The target was an HMA domain-containing protein from Actinomycetota.

Target sequence: MTVVTETLQVSGIRCERCVERLAAALRDHDGLEGANANLMGVVTLSWDDERTDRGHLLDAMSRAGFHEVATAE

Starting antibody Fv, with each chain numbered sequentially: VH: QVQLQESGGGLVNLGGSMTLSCVASGFEFIVIDMSWVRQTPEKTLELVAAINPLLNELYYPDTLKGRVTISRDNAKKTLYLQMSSLNFEDTALYYCARPLDLGFELGYWGQGTTVTVSS VL: DIELTQSPPSLPVSLGDQVSISCRSSQSLRYSNGDNNLHWYLQKPGQSPKLVIYKGSNRFSGVPDRFSGSGSGTDFTLKISRVAAEDLGLYFCSQVSFKSGTFGSGTKLEIK

All structures and binding changes described here came from computational prediction, not from laboratory measurement.

The first variant, light p.Tyr31Gln, raised predicted affinity and became the best design so far. The starting antibody could not be placed reliably on the target, whereas this one could, with the new glutamine in CDR-L1 just grazing target Thr5. So faint a contact did not explain the gain.

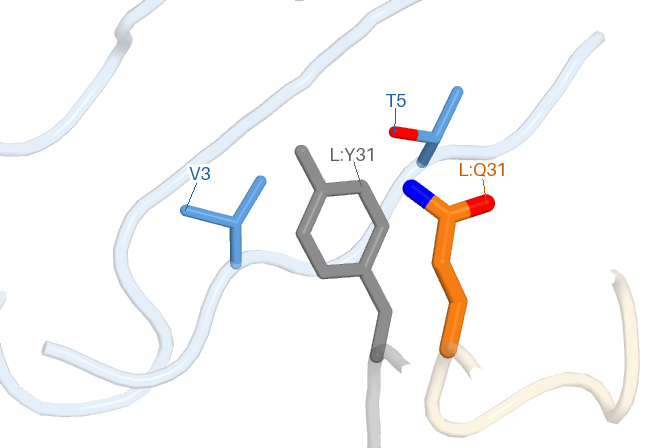
Light p.Tyr31Gln is shown near target Val3 and Thr5, with the old side chain gray, the new one orange and target residues blue. In every panel, a dashed line is a polar contact in that particular model; the description keeps to bonds found in a majority of the models.

Heavy p.Leu55Tyr was a far poorer predicted binder. The CDR-H2 leucine had rested against target Leu26, Leu32, Gly34 and Ala35, a largely nonpolar patch between helix and strand. With tyrosine there was no longer a credible docking, perhaps because the patch could not accommodate a rigid ring with a polar tip.

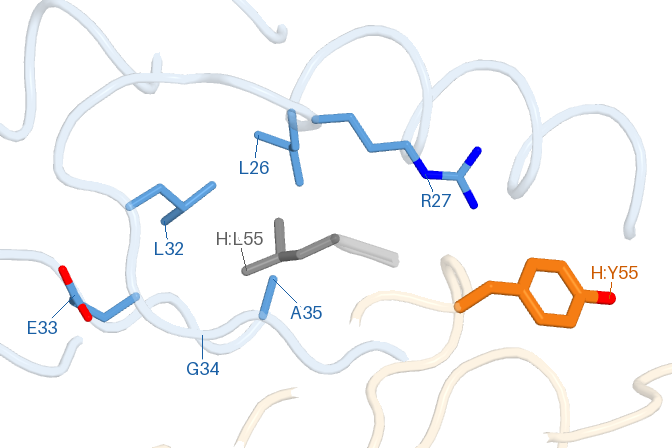
Heavy p.Leu55Tyr is laid onto the earlier design's pose beside target Leu26, Leu32, Gly34 and Ala35.

With heavy p.Leu55Ala + light p.Ser32Arg, predicted affinity fell sharply, and the placement again became unreliable. Alanine was probably too short to fill the leucine's patch, while arginine added bulk and charge where the CDR-L1 serine had only brushed target Val3 and Val4. Either could have been responsible.

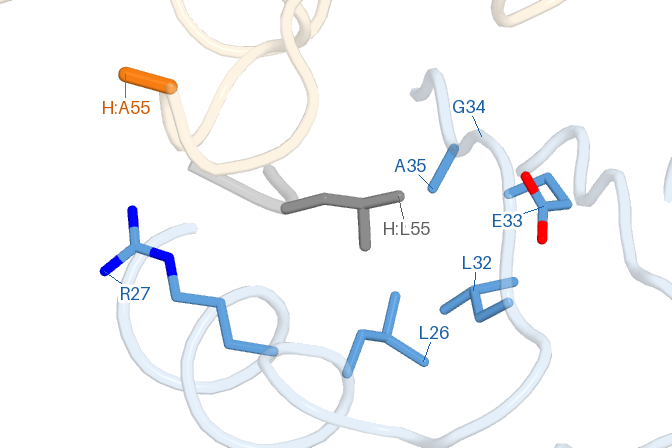
Heavy p.Leu55Ala is laid onto the earlier design's pose near target Leu26, Leu32 and Ala35.

Heavy p.Val31Ala was expected to be a stronger binder and was carried forward. Like the valine, this CDR-H1 alanine touched target Val19 and Ala37 and made a main-chain hydrogen bond with the backbone of Ala37. The differences lay elsewhere: heavy Glu28 reached target Asn38, heavy Asp101 bonded to target Thr44, and heavy Leu102 left target Asn36 and Ala37 for Thr7. The smaller side chain may have let the loops settle differently around the same backbone pairing.

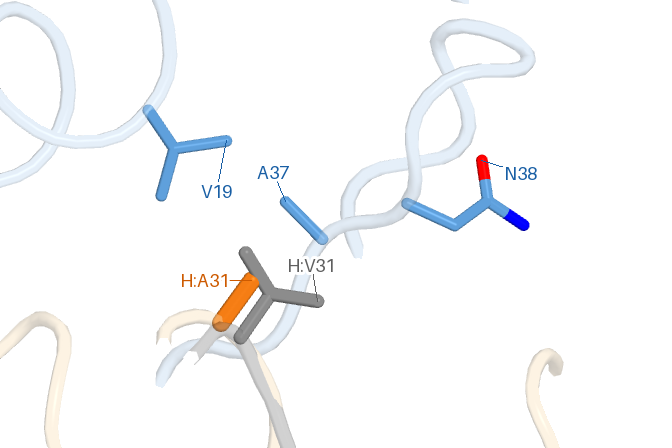
Heavy p.Val31Ala is shown with target Val19, Ala37 and Asn38.

Predicted affinity rose again with heavy p.Ile30Phe + p.Asp33Ser, and both CDR-H1 mutations were kept. Phenylalanine offered a broader surface to the same helical residues, target Glu16 and Val19, while serine preserved the aspartate's hydrogen bonds to target Asn36 without its charge. Heavy Asn52 settled against target Gly34 and Ala35, and heavy Glu28 bonded to the backbone of target Leu39, although heavy Ala31 lost its nonpolar contacts. The benefit could not be assigned to either mutation alone.

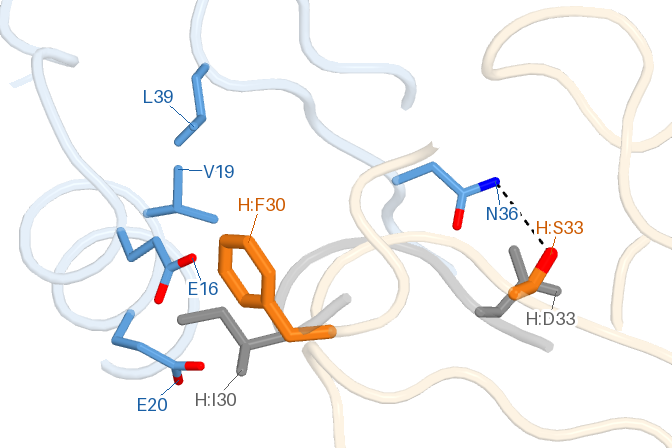
Heavy p.Ile30Phe + p.Asp33Ser is shown with target Glu16, Val19 and Asn36.

Heavy p.Leu54Pro gave a much poorer predicted binder, with no dependable docking. This CDR-H2 leucine had bridged the target helix, at Val19 and Ala23, and the strand from Ala35 to Ala37, while its backbone bonded to target Arg27. Proline has less reach and restricts the main chain, so it probably both emptied this site and distorted the loop.

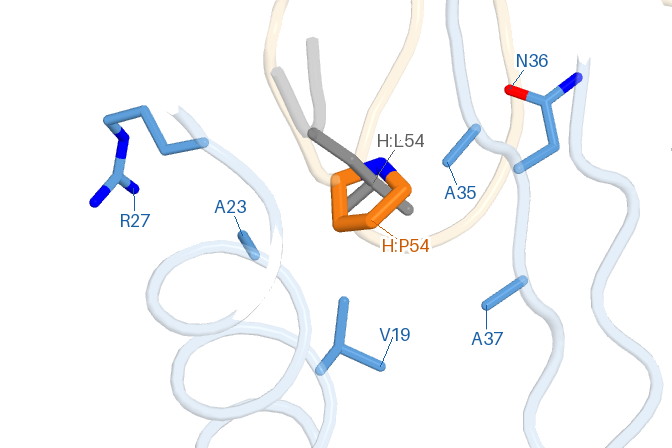
Heavy p.Leu54Pro is shown with target Val19, Ala23, Arg27 and Ala35 to Ala37.

Heavy p.Ala31Val + p.Gly103Phe was expected to bind far more weakly, and it too could not be positioned reliably. Both original residues had used their backbones, the alanine bonding to target Ala37 and the CDR-H3 glycine to target Asn36. Valine had been less favorable earlier but compatible with docking, so crowding by phenylalanine was a plausible additional cause, though it was not tested alone.

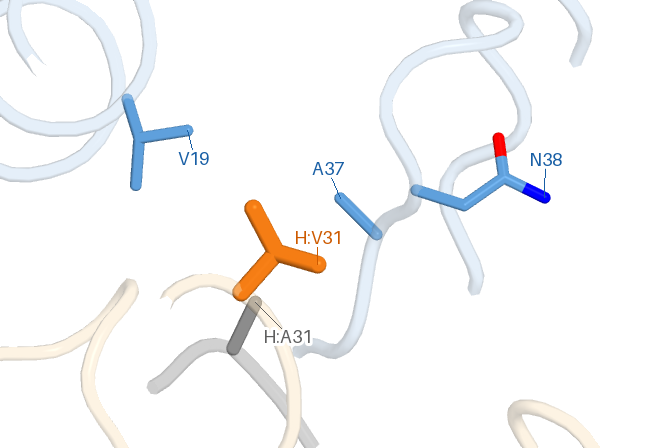
The heavy p.Ala31Val mutation is shown beside target Val19, Ala37 and Asn38.

For heavy p.Ser33Leu + p.Leu102Met, predicted affinity fell. Leucine at position 33 retained the backbone bond to target Asn36 but could not replace the serine hydroxyl's bond, and heavy Asn52 also lost its bond to that residue. In CDR-H3, Leu102 had by then been lying against target Asn36, Ala37, Asn38 and Val42, with backbone bonds to Asn36 and Thr44; the methionine sat at target Thr7 instead. The thinner polar network around Asn36 may have mattered, but the two mutations were not separated.

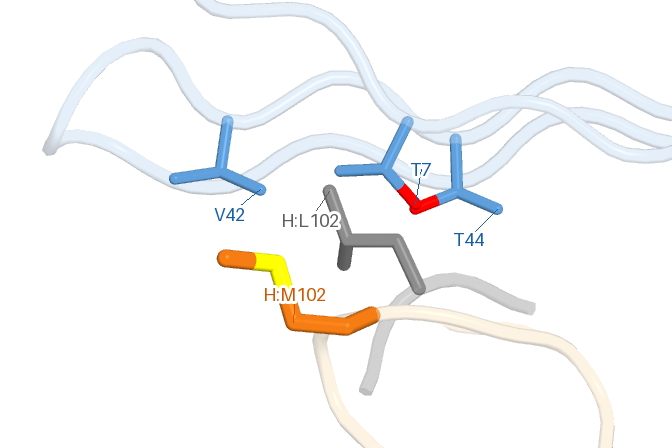
Heavy p.Leu102Met is shown near target Thr7, Val42 and Thr44, with the old binder laid onto the new pose.

The CDR-H3 pair heavy p.Pro99Asn + p.Phe104Asn lowered predicted affinity greatly. Phenylalanine had covered target Thr5, Gly34, Asn36 and Ser46 on the sheet, whereas its replacement only skimmed Asn36. Proline had been marginal to the interface, and asparagine there made no consistent contact. Losing the aromatic cover, the proline's stiffening of the loop, or both could have accounted for the drop.

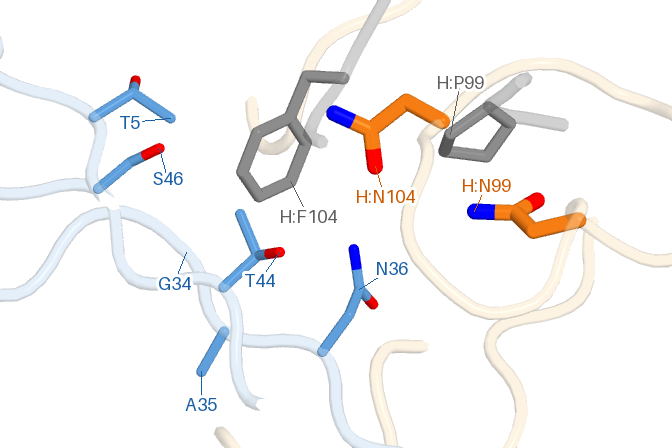
Heavy p.Pro99Asn + p.Phe104Asn is shown with target Thr5, Gly34, Asn36 and Ser46.

Heavy p.Leu54Ile + p.Glu57Lys was a better predicted binder and took over as the best design so far. Isoleucine maintained the leucine's contacts across helix and strand, though the backbone bond to target Arg27 disappeared. Farther along CDR-H2, the glutamate had sat at the fringe of target Glu33; lysine removed that possible repulsion and bonded to the backbone of target Leu32. Heavy Phe30 also reached target Leu39, and heavy Ala31 regained its nonpolar contact with target Ala37. The charge reversal was an appealing explanation, but it was not isolated.

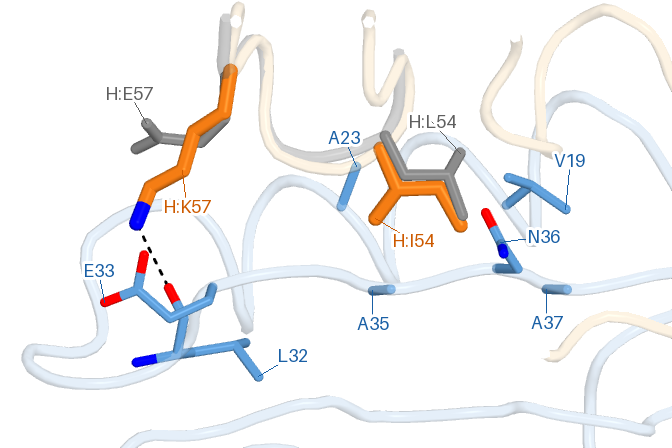
Heavy p.Leu54Ile + p.Glu57Lys is shown with target Val19, Ala23, Leu32, Glu33 and Ala35 to Ala37.

Predicted affinity fell steeply with heavy p.Ile32Tyr + p.Leu102Met. This time methionine kept most of the leucine's contacts, missing only the backbone bond to target Asn36. Isoleucine had lightly touched target Asn36 and Ala37, but tyrosine found no lasting partner, and neighboring heavy Ala31 lost its hold on Ala37, backbone pairing included. This suggested that the larger ring displaced CDR-H1, without clearing the methionine of a part in the loss.

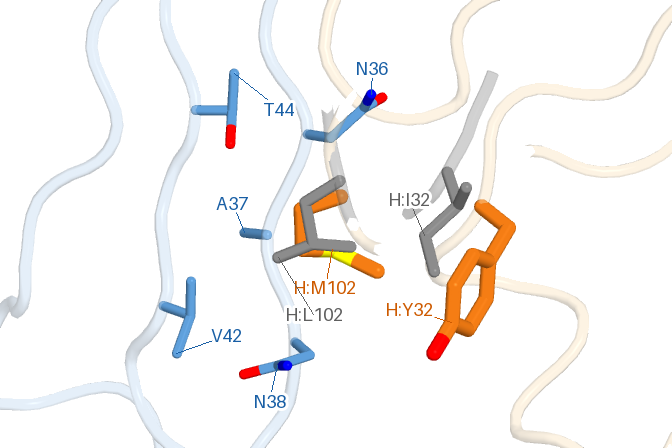
Heavy p.Ile32Tyr + p.Leu102Met is shown with target Asn36, Ala37, Asn38, Val42 and Thr44.

Heavy p.Phe104Tyr left predicted affinity essentially unchanged and was not adopted. The ring still lay over target Thr5 and Ser46, although contact with target Gly34 was lost, as was the bond from heavy Leu102 to target Thr44. This fairly polar surface seemed to accept either aromatic residue, with the added hydroxyl making no hydrogen bond to the target.

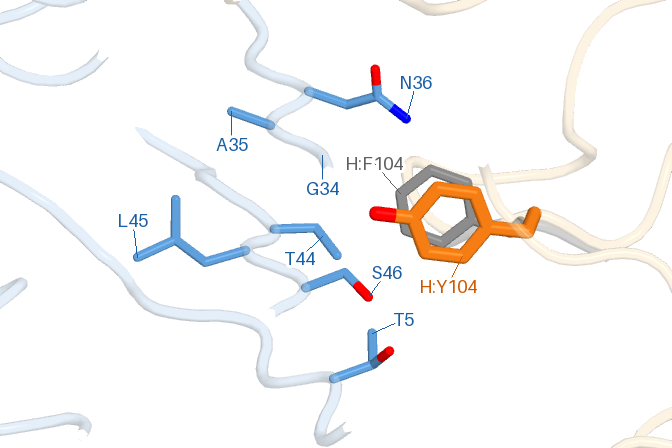
Heavy p.Phe104Tyr is shown with target Thr5, Gly34, Thr44 and Ser46.

Heavy p.Leu55Phe was expected to be a much weaker binder. The ring stayed against target Leu32, Glu33 and Gly34 but lost the leucine's contacts with Leu26 and Ala35, and heavy Ala31 again came away from target Ala37. Since phenylalanine has no hydroxyl, this and the tyrosine result together pointed to shape, more than polarity, as the problem.

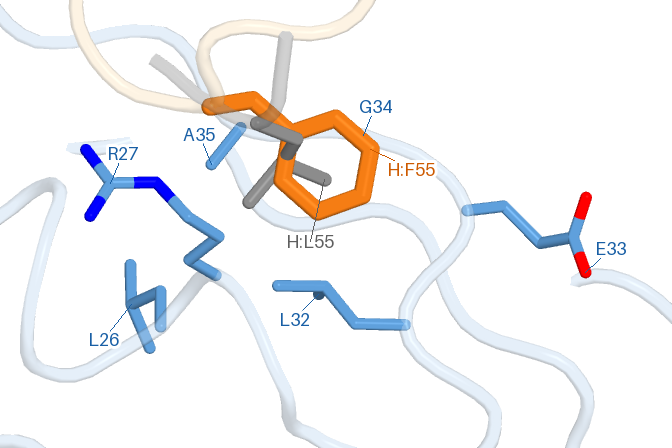
Heavy p.Leu55Phe is shown with target Leu26, Leu32, Glu33, Gly34 and Ala35.

Heavy p.Leu102Phe + light p.Phe98Asp was a comparable predicted binder, so the best design so far stood. The new phenylalanine abandoned the leucine's site for target Thr7, and heavy Gly103 lost its bond to target Asn36, but heavy Asp101 and Phe104 picked up contacts at target Thr44. In CDR-L3, aspartate replaced a ring that had scarcely reached target Glu33, and it touched both Glu33 and Gly34 despite bringing like charges together. Gains and losses may have cancelled, with CDR-H3 apparently able to sit in more than one way.

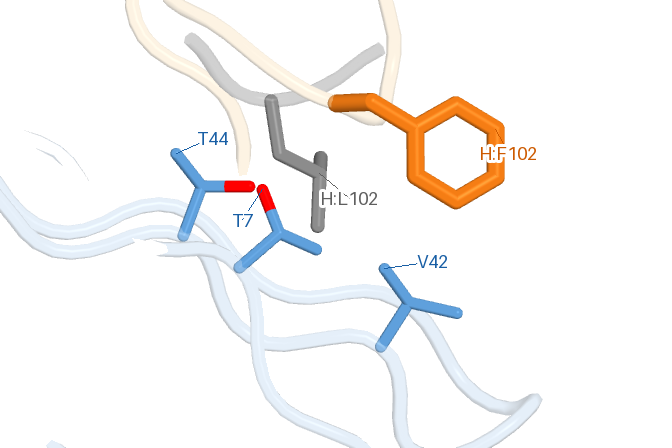
Heavy p.Leu102Phe is shown near target Thr7, Val42 and Thr44, with the old binder laid onto the new pose.

Heavy p.Asn52Tyr caused a large fall in predicted affinity. The CDR-H2 asparagine had fitted against target Gly34 and Ala35, hydrogen bonding to the Ala35 backbone and to Asn36. Tyrosine made no persistent target contact, and heavy Ile54 lost target Val19 while heavy Gly103 lost its bond to Asn36. The ring was probably too large for a site suited to a compact amide.

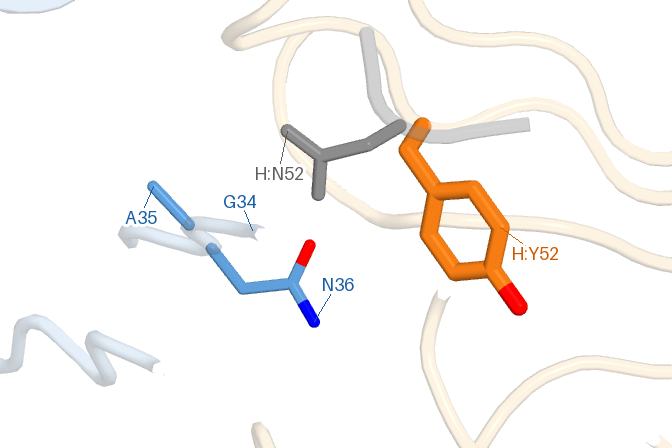
Heavy p.Asn52Tyr is shown with target Gly34, Ala35 and Asn36.

The best design overall carried light p.Tyr31Gln and heavy p.Ile30Phe + p.Val31Ala + p.Asp33Ser + p.Leu54Ile + p.Glu57Lys. It was a far better predicted binder than the starting antibody, and its interface was modelled with confidence.

Final sequence: VH: QVQLQESGGGLVNLGGSMTLSCVASGFEFFAISMSWVRQTPEKTLELVAAINPILNKLYYPDTLKGRVTISRDNAKKTLYLQMSSLNFEDTALYYCARPLDLGFELGYWGQGTTVTVSS VL: DIELTQSPPSLPVSLGDQVSISCRSSQSLRQSNGDNNLHWYLQKPGQSPKLVIYKGSNRFSGVPDRFSGSGSGTDFTLKISRVAAEDLGLYFCSQVSFKSGTFGSGTKLEIK

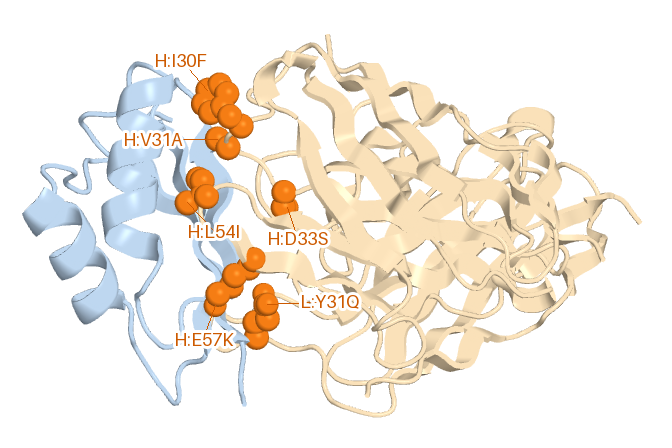
The final complex is shown with the target pale blue, the binder pale orange and side chains that differ from the start as orange spheres.

Overall, the predictions favored a binder that gripped the target strand from Gly34 to Asn38 with compact residues and backbone hydrogen bonds. Heavy Ala31 paired with target Ala37, while heavy Ser33 and Asn52 and the backbones of heavy Leu102 and Gly103 converged on target Asn36. Beside this polar center, the nonpolar surface between strand and helix suited aliphatic residues: isoleucine or leucine at heavy 54 and, of those tried, only leucine at heavy 55.

Aromatic rings were accommodated on either flank, with heavy Phe30 against the helix and phenylalanine or tyrosine at heavy 104 over the sheet. At the rim, the favored design had positive charge near target Glu33, with heavy Lys57 bonding to the target Leu32 backbone and light Lys99 forming a salt bridge to Glu33, while heavy Glu28 held target Asn38 and Leu39. The predictions argued against rings at heavy 52 and 55 and proline at heavy 54. Less certainly, because these came from paired mutations, they also disfavored added bulk at heavy 32, 33 and 103, alanine at heavy 55, and asparagine at heavy 99 and 104.